Scientist: The starting design is a nanobody against 5-hydroxyisourate hydrolase.

Target: MSHVTTHVLDSVHGRPAAGLSVRLLHGDVEVATGVTDADGRVSSLGPDQLHEGTYQLVFATGAWFADRGIATFYPEVRIAFGVDGDPHYHVPLLLSPFGYSTYRGS

Nanobody: QWQLVESGGGLVQAGGSLRLSCTASGFTGRILERAWYRQTAGNEREWVAFINDGGITEYAKSVKGRFTISRDNAKNTVYLQMNSLKPEDTAVYYCATVVVDEDGRDMEFYWGQGTPVTVSS

Predicted structure:
Amino acid sequence: MSHVTTHVLDSVHGRPAAGLSVRLLHGDVEVATGVTDADGRVSSLGPDQLHEGTYQLVFATGAWFADRGIATFYPEVRIAFGVDGDPHYHVPLLLSPFGYSTYRGS
Amino acid sequence: QWQLVESGGGLVQAGGSLRLSCTASGFTGRILERAWYRQTAGNEREWVAFINDGGITEYAKSVKGRFTISRDNAKNTVYLQMNSLKPEDTAVYYCATVVVDEDGRDMEFYWGQGTPVTVSS
Repeated sequence: MSHVTTHVLDSVHGRPAAGLSVRLLHGDVEVATGVTDADGRVSSLGPDQLHEGTYQLVFATGAWFADRGIATFYPEVRIAFGVDGDPHYHVPLLLSPFGYSTYRGS
Repeated sequence: QWQLVESGGGLVQAGGSLRLSCTASGFTGRILERAWYRQTAGNEREWVAFINDGGITEYAKSVKGRFTISRDNAKNTVYLQMNSLKPEDTAVYYCATVVVDEDGRDMEFYWGQGTPVTVSS
């Protein structure tokens, strides 16, 4: 499994957010990309082991909402996190057009 | 296992008020959000309002200023106070709860069975 995982729920429709583009960055360098599946997950988001450092997940929320005719405050959502020796990092997103939540998953 | 039980629906005249309640029981894990949705025949469920773990609320444009979501965490209950009701508010209202499982890996929507609201003109 990828060292980093995510899970995205769509609060507007009360279901997983399918078809959302996600990028994994290390600094300014794109390490991986993916698109959420029907369960709001990405099957492979980079290697099984990342080098230590600061990473970001970038969620293409503006395009996703625009394709669905929904106005949003967020052209994208970026979540920075540190990789520091743990076996796994879960970075989830509960998404609505004018707010979002994340938490440290396991 | 999770159970969400709605109550408070019924028939009311336009301009009237109703208060919906939704009590959660049997849950494990952490509640991130409580919400109300509504649905008319042949249409997708429409989001109405939510209240998140931190007490922040949001409302659909069609109900803002008329409906209020609130909660009583000691009773595991969320409420929807619906004032100035209009015929277009007629729908089946569903309670929803977003939960993170005990492993912290999965978020999931849990749904009640729905409570009908009819607003007569």

How does it sit?

Colleague: Numbering each chain sequentially, binder CDR3 lays M107 against target H7, L9 and Y103, and F109 against L9, G14 and R15. In CDR1, L32 and E33 cover target L94, while framework Y37, E44 and W47 meet the target's S11 to R15 stretch. All structures and binding effects here are computed and await experimental confirmation.

Scientist: Binder E108 only grazes target L9, while F109 rests on L9, G14 and R15. What does E108→L + F109→L do?

Colleague: It scores below the start, which remains the parent sequence. L108 finds no stable partner, L109 keeps only target G14, and binder M107 loses its backbone hydrogen bond to target H7. Leucine may cover less surface than the ring, though the substitutions aren't separated.

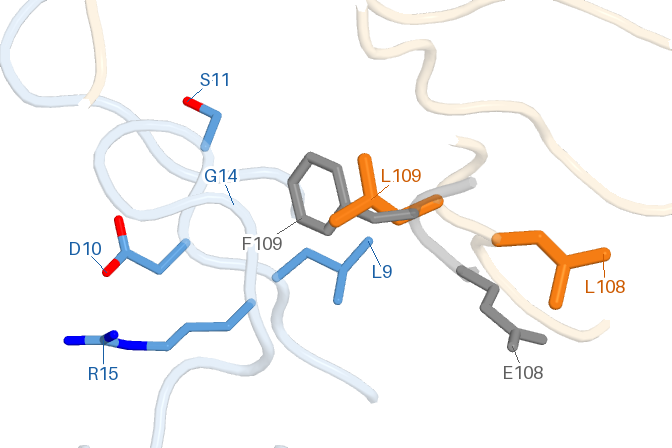
E108→L + F109→L near target L9, G14 and R15, with old side chains gray, new ones orange and target residues blue. Only one of the repeated predictions is pictured each time, with dashes for its possible hydrogen bonds; the text goes by what most predictions agree on, which may be fewer bonds.

Scientist: Binder L32 lies against target L94 and Y103, and CDR3's D106 forms a salt bridge with target R41. What about L32→Q + D106→P?

Colleague: That variant ranks lower. Q32 keeps both neighbours, but P106 hardly reaches R41, and nearby backbone hydrogen bonds to target S106 and H90 disappear. Proline may distort the loop, though either substitution could contribute.

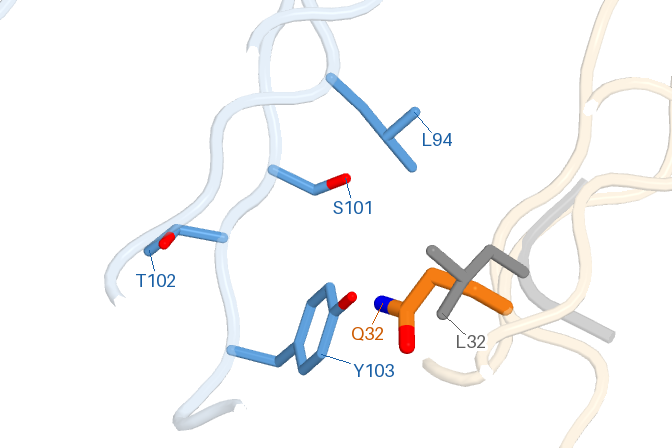
L32→Q beside target L94, S101 and Y103.

Scientist: And replacing that salt-bridging aspartate through D106→N alone?

Colleague: Predicted affinity rises, and this becomes the parent sequence. N106 hydrogen-bonds to target R41, and the backbone of binder R105 now does too. A neutral amide of similar size may let the loop settle around the arginine.

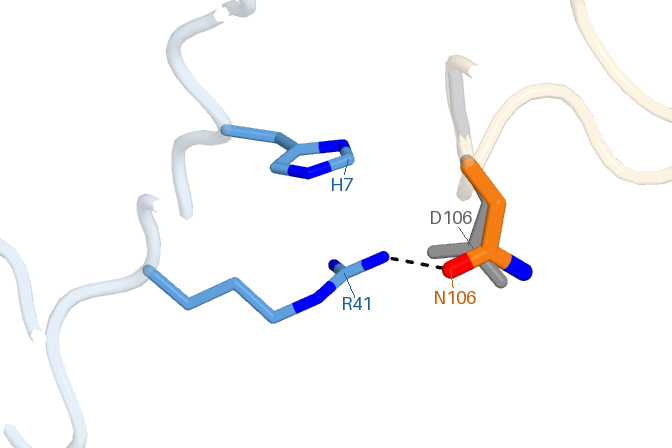
D106→N with target H7 and R41.

Scientist: What about L32→Q by itself, where leucine meets target L94 and Y103?

Colleague: It ranks about level, so leucine stays. Q32 hydrogen-bonds to target S101, perhaps offsetting the lost packing. That points toward proline as the earlier problem, although the parent sequence differs.

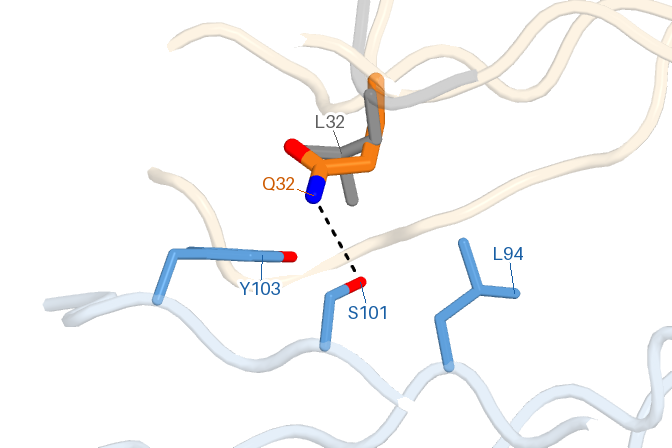
L32→Q among target L94, S101 and Y103.

Scientist: In CDR1, R30 just brushes target Y103. How does R30→K fare?

Colleague: The prediction is essentially unchanged, and arginine is kept. K30 has no lasting contact, and binder L32 slips off target L94. Position 30 appears peripheral.

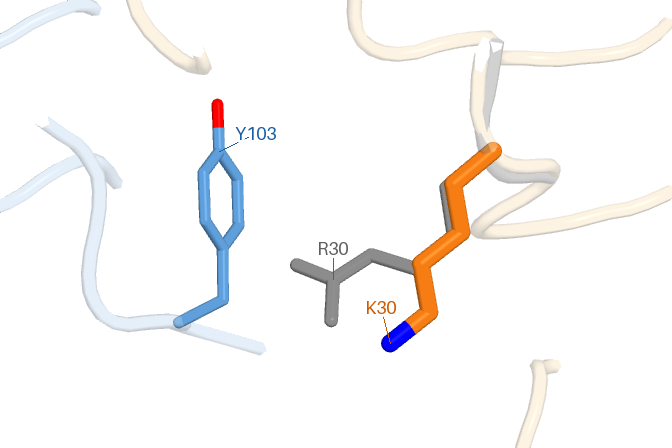
R30→K near target Y103.

Scientist: CDR2's F50 makes only glancing contact with target S96. What happens with F50→L?

Colleague: It scores far above the parent sequence and replaces it. L50 merely skims target S11 and S96, but binder E33 gains a hydrogen bond to S11, and binder E58 bonds to S96 and the target's F98 backbone. Removing the bulky ring probably lets these polar neighbours approach.

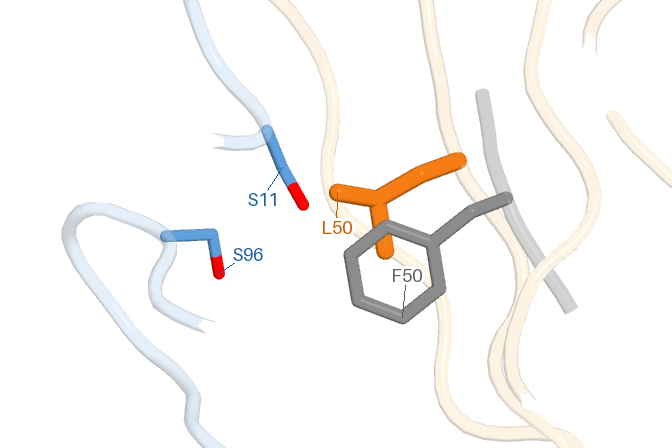
F50→L with target S11 and S96.

Scientist: The backbone of CDR3's G104 hydrogen-bonds to target Y103, and F109 still covers target L9, G14 and R15. How about G104→H + F109→L?

Colleague: Predicted affinity falls sharply. H104 only brushes target S106, L109 retains just G14, and binder backbone bonds to target R41 and H7 vanish. The loop may need glycine's flexibility, the ring's breadth, or both.

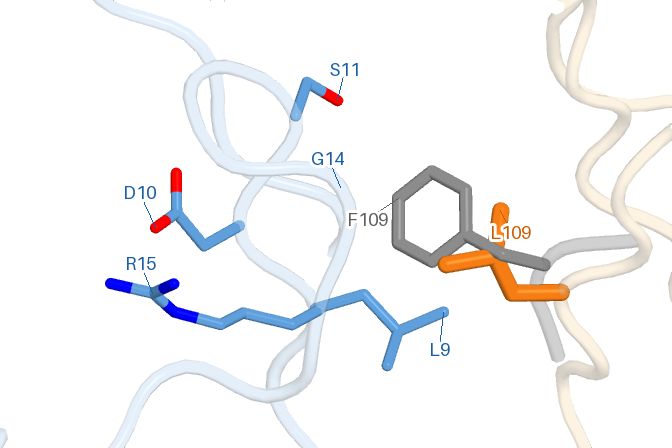
F109→L beside target L9, G14 and R15.

Scientist: CDR2's E58 bonds to target S96 and F98, and binder N106 to target R41. What does E58→M + N106→E give?

Colleague: It comes out far behind in the prediction. M58 lies against target S96, F98 and G99 without those hydrogen bonds. E106 forms a salt bridge with R41, while binder R105 loses its backbone bond to target H90. Packing and charge pairing apparently cannot replace the polar network, but neither substitution is isolated.

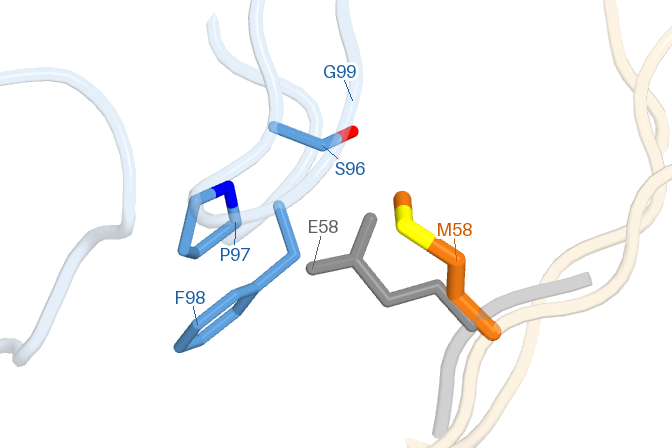
E58→M alongside target S96 through G99.

Scientist: Binder M107 sits among target H7, L9, P92 and Y103, its backbone bonded to H7. And M107→R?

Colleague: That ranks far lower. The prediction gives no reliable placement, so new contacts can't be described. A charged side chain plausibly suits this largely nonpolar patch poorly.

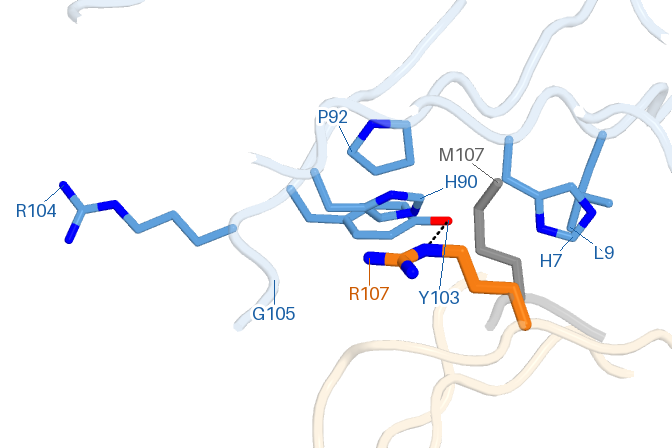
M107→R with target H7, L9, P92 and Y103.

Scientist: Take R30→M + E58→V, changing the light touch on target Y103 and the hydrogen bonds to target S96 and F98.

Colleague: The variant scores below the parent sequence. Neither new residue holds a contact. Since lysine was tolerated at 30, losing the glutamate's bonds seems the likelier cause.

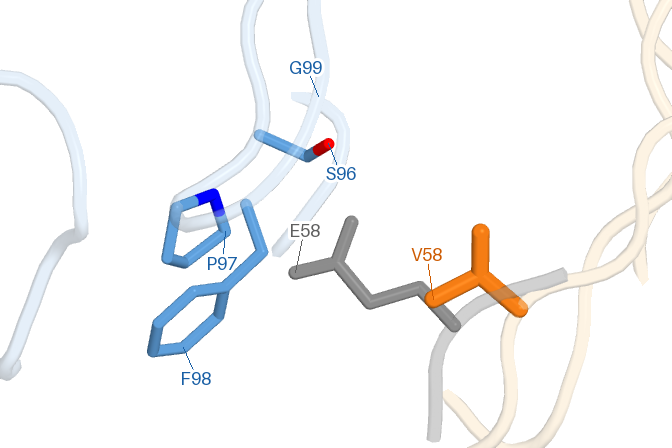
E58→V near target S96 through G99.

Scientist: CDR1's G29 has no regular partner, and CDR3's D103 makes a backbone hydrogen bond to target S106. What about G29→D + D103→S?

Colleague: It comes out ahead in the prediction, and both substitutions carry forward. D29 still has no steady partner, while binder S103 adds a backbone-to-backbone bond with target S106. Binder R105 loses its bonds to target H90 and S106, and L32 leaves target L94. Serine may fit better against the target's chain end, but D29 could also contribute.

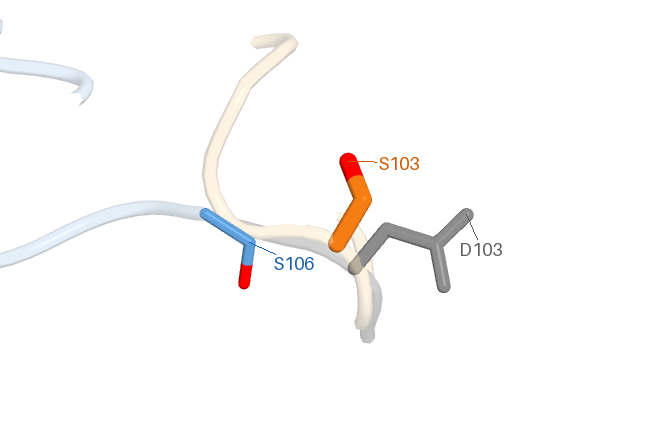
D103→S beside target S106.

Scientist: Binder R105 now leans on target H90 and S106, with its backbone bonded to R41. Does reversing the charge with R105→E matter?

Colleague: It scores about the same and isn't adopted. E105 keeps those contacts and adds hydrogen bonds to target H88 and S106, but binder S103 loses its bonds to S106. The gains and losses may cancel.

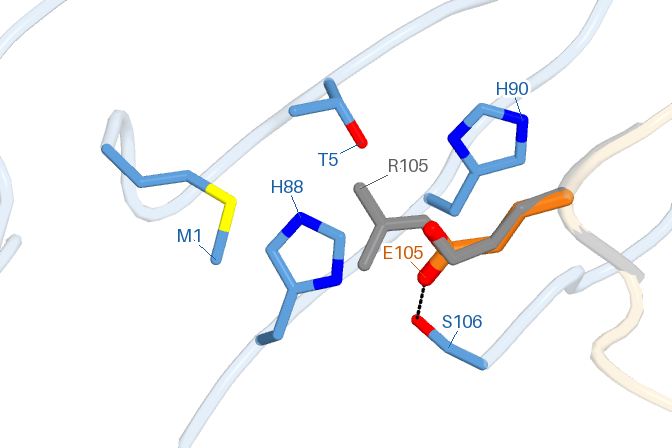
R105→E with target H88, H90 and S106.

Scientist: Binder L32 touches target Y103, and M107 engages target H7, L9 and Y103. How does L32→I + M107→F do?

Colleague: Predicted affinity falls steeply. I32 shifts to target L94, and F107 touches H7 and L9 without the backbone bond, so neither reaches Y103. Binder E33 and V98 also leave L94. A rigid ring may fit worse than flexible methionine, though isoleucine's branching could matter too.

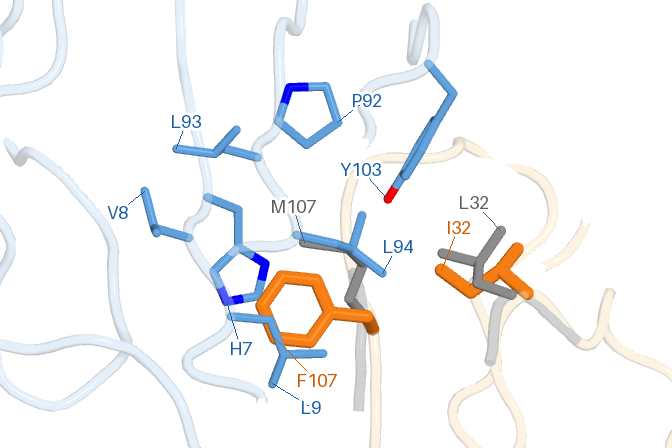
L32→I + M107→F among target H7, L9, L94 and Y103.

Scientist: What if F109→N alone replaces the ring lying over target L9, G14 and R15?

Colleague: It ranks lower. N109 touches G14 and hydrogen-bonds to its backbone, but gives up L9 and R15. As in the leucine variants, coverage shrinks, suggesting that the broad ring is worth more than the added bond.

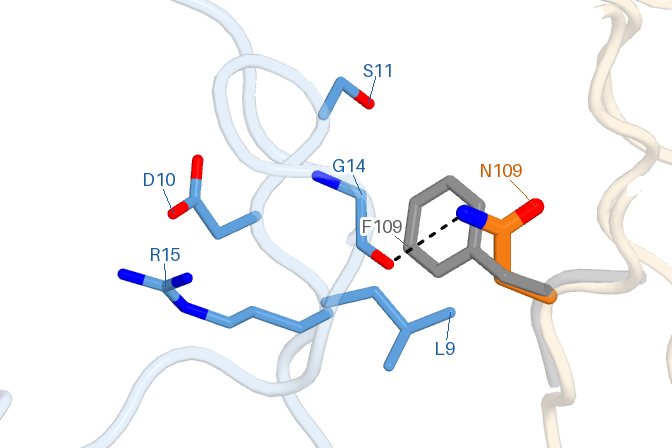
F109→N near target L9, G14 and R15.

Scientist: Binder E33 hydrogen-bonds to target S11 and rests on L94. What follows from E33→Y?

Colleague: This comes out behind in the prediction. Y33 keeps both interactions, while binder V98 loses target L94 and other contacts appear elsewhere. The contacts don't clearly explain the drop.

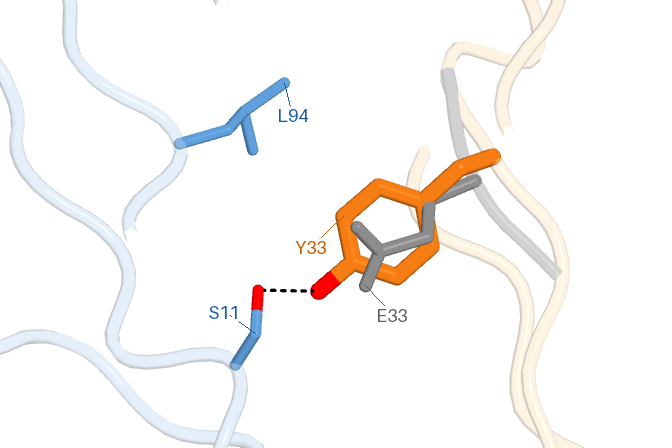
E33→Y with target S11 and L94.

Scientist: And R105→W, where arginine meets target H90 and S106 and bonds through its backbone to R41?

Colleague: Predicted affinity holds roughly steady, so arginine stays. W105 lies against target M1 and H88 instead and preserves the R41 bond. That bond needs no particular side chain, which may explain the tolerance.

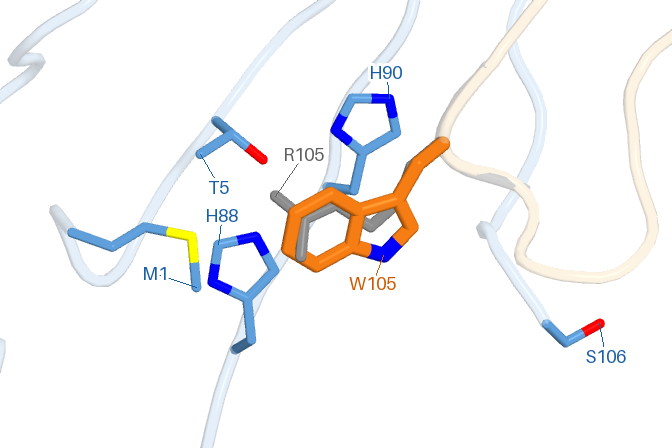
R105→W near target M1, H88, H90 and S106.

Scientist: Which design is best overall?

Colleague: The one carrying G29→D + F50→L + D103→S + D106→N, which ranks far higher than the start and has a confidently predicted interface.

Its sequence: QWQLVESGGGLVQAGGSLRLSCTASGFTDRILERAWYRQTAGNEREWVALINDGGITEYAKSVKGRFTISRDNAKNTVYLQMNSLKPEDTAVYYCATVVVDESGRNMEFYWGQGTPVTVSS

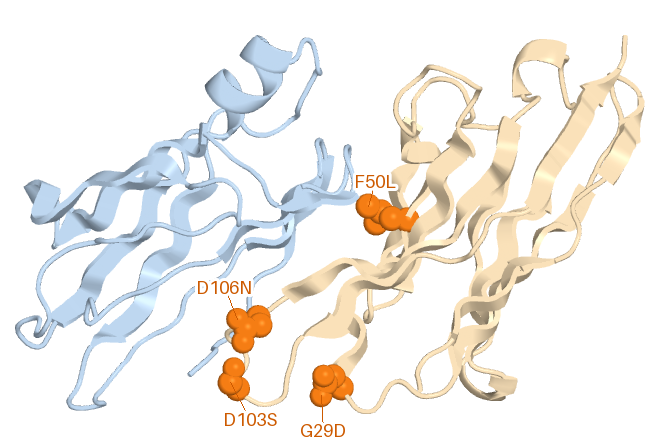
The final complex, with the target pale blue, the binder pale orange and side chains that differ from the start as orange spheres.

Scientist: So what does this target want from a binder?

Colleague: The predictions favor nonpolar CDR3 anchors: flexible methionine at 107 against target H7, L9 and Y103, and phenylalanine at 109 across L9, G14 and R15. Around them, they favor neutral asparagine at 106 for target R41, and leucine rather than phenylalanine at 50, with glutamates at 33 and 58 bonding to target S11, S96 and F98. Serine at 103 is favored together with aspartate at 29. Framework Y37, E44, W47 and W111 also contact the target, though none was varied.

Binder positions 30, 32 and 105 tolerate the single substitutions tried. The predictions argue against arginine at 107, smaller residues at 109 and tyrosine at 33. From paired substitutions, they also suggest avoiding nonpolar residues at 58, histidine at 104, proline or glutamate at 106, and phenylalanine at 107.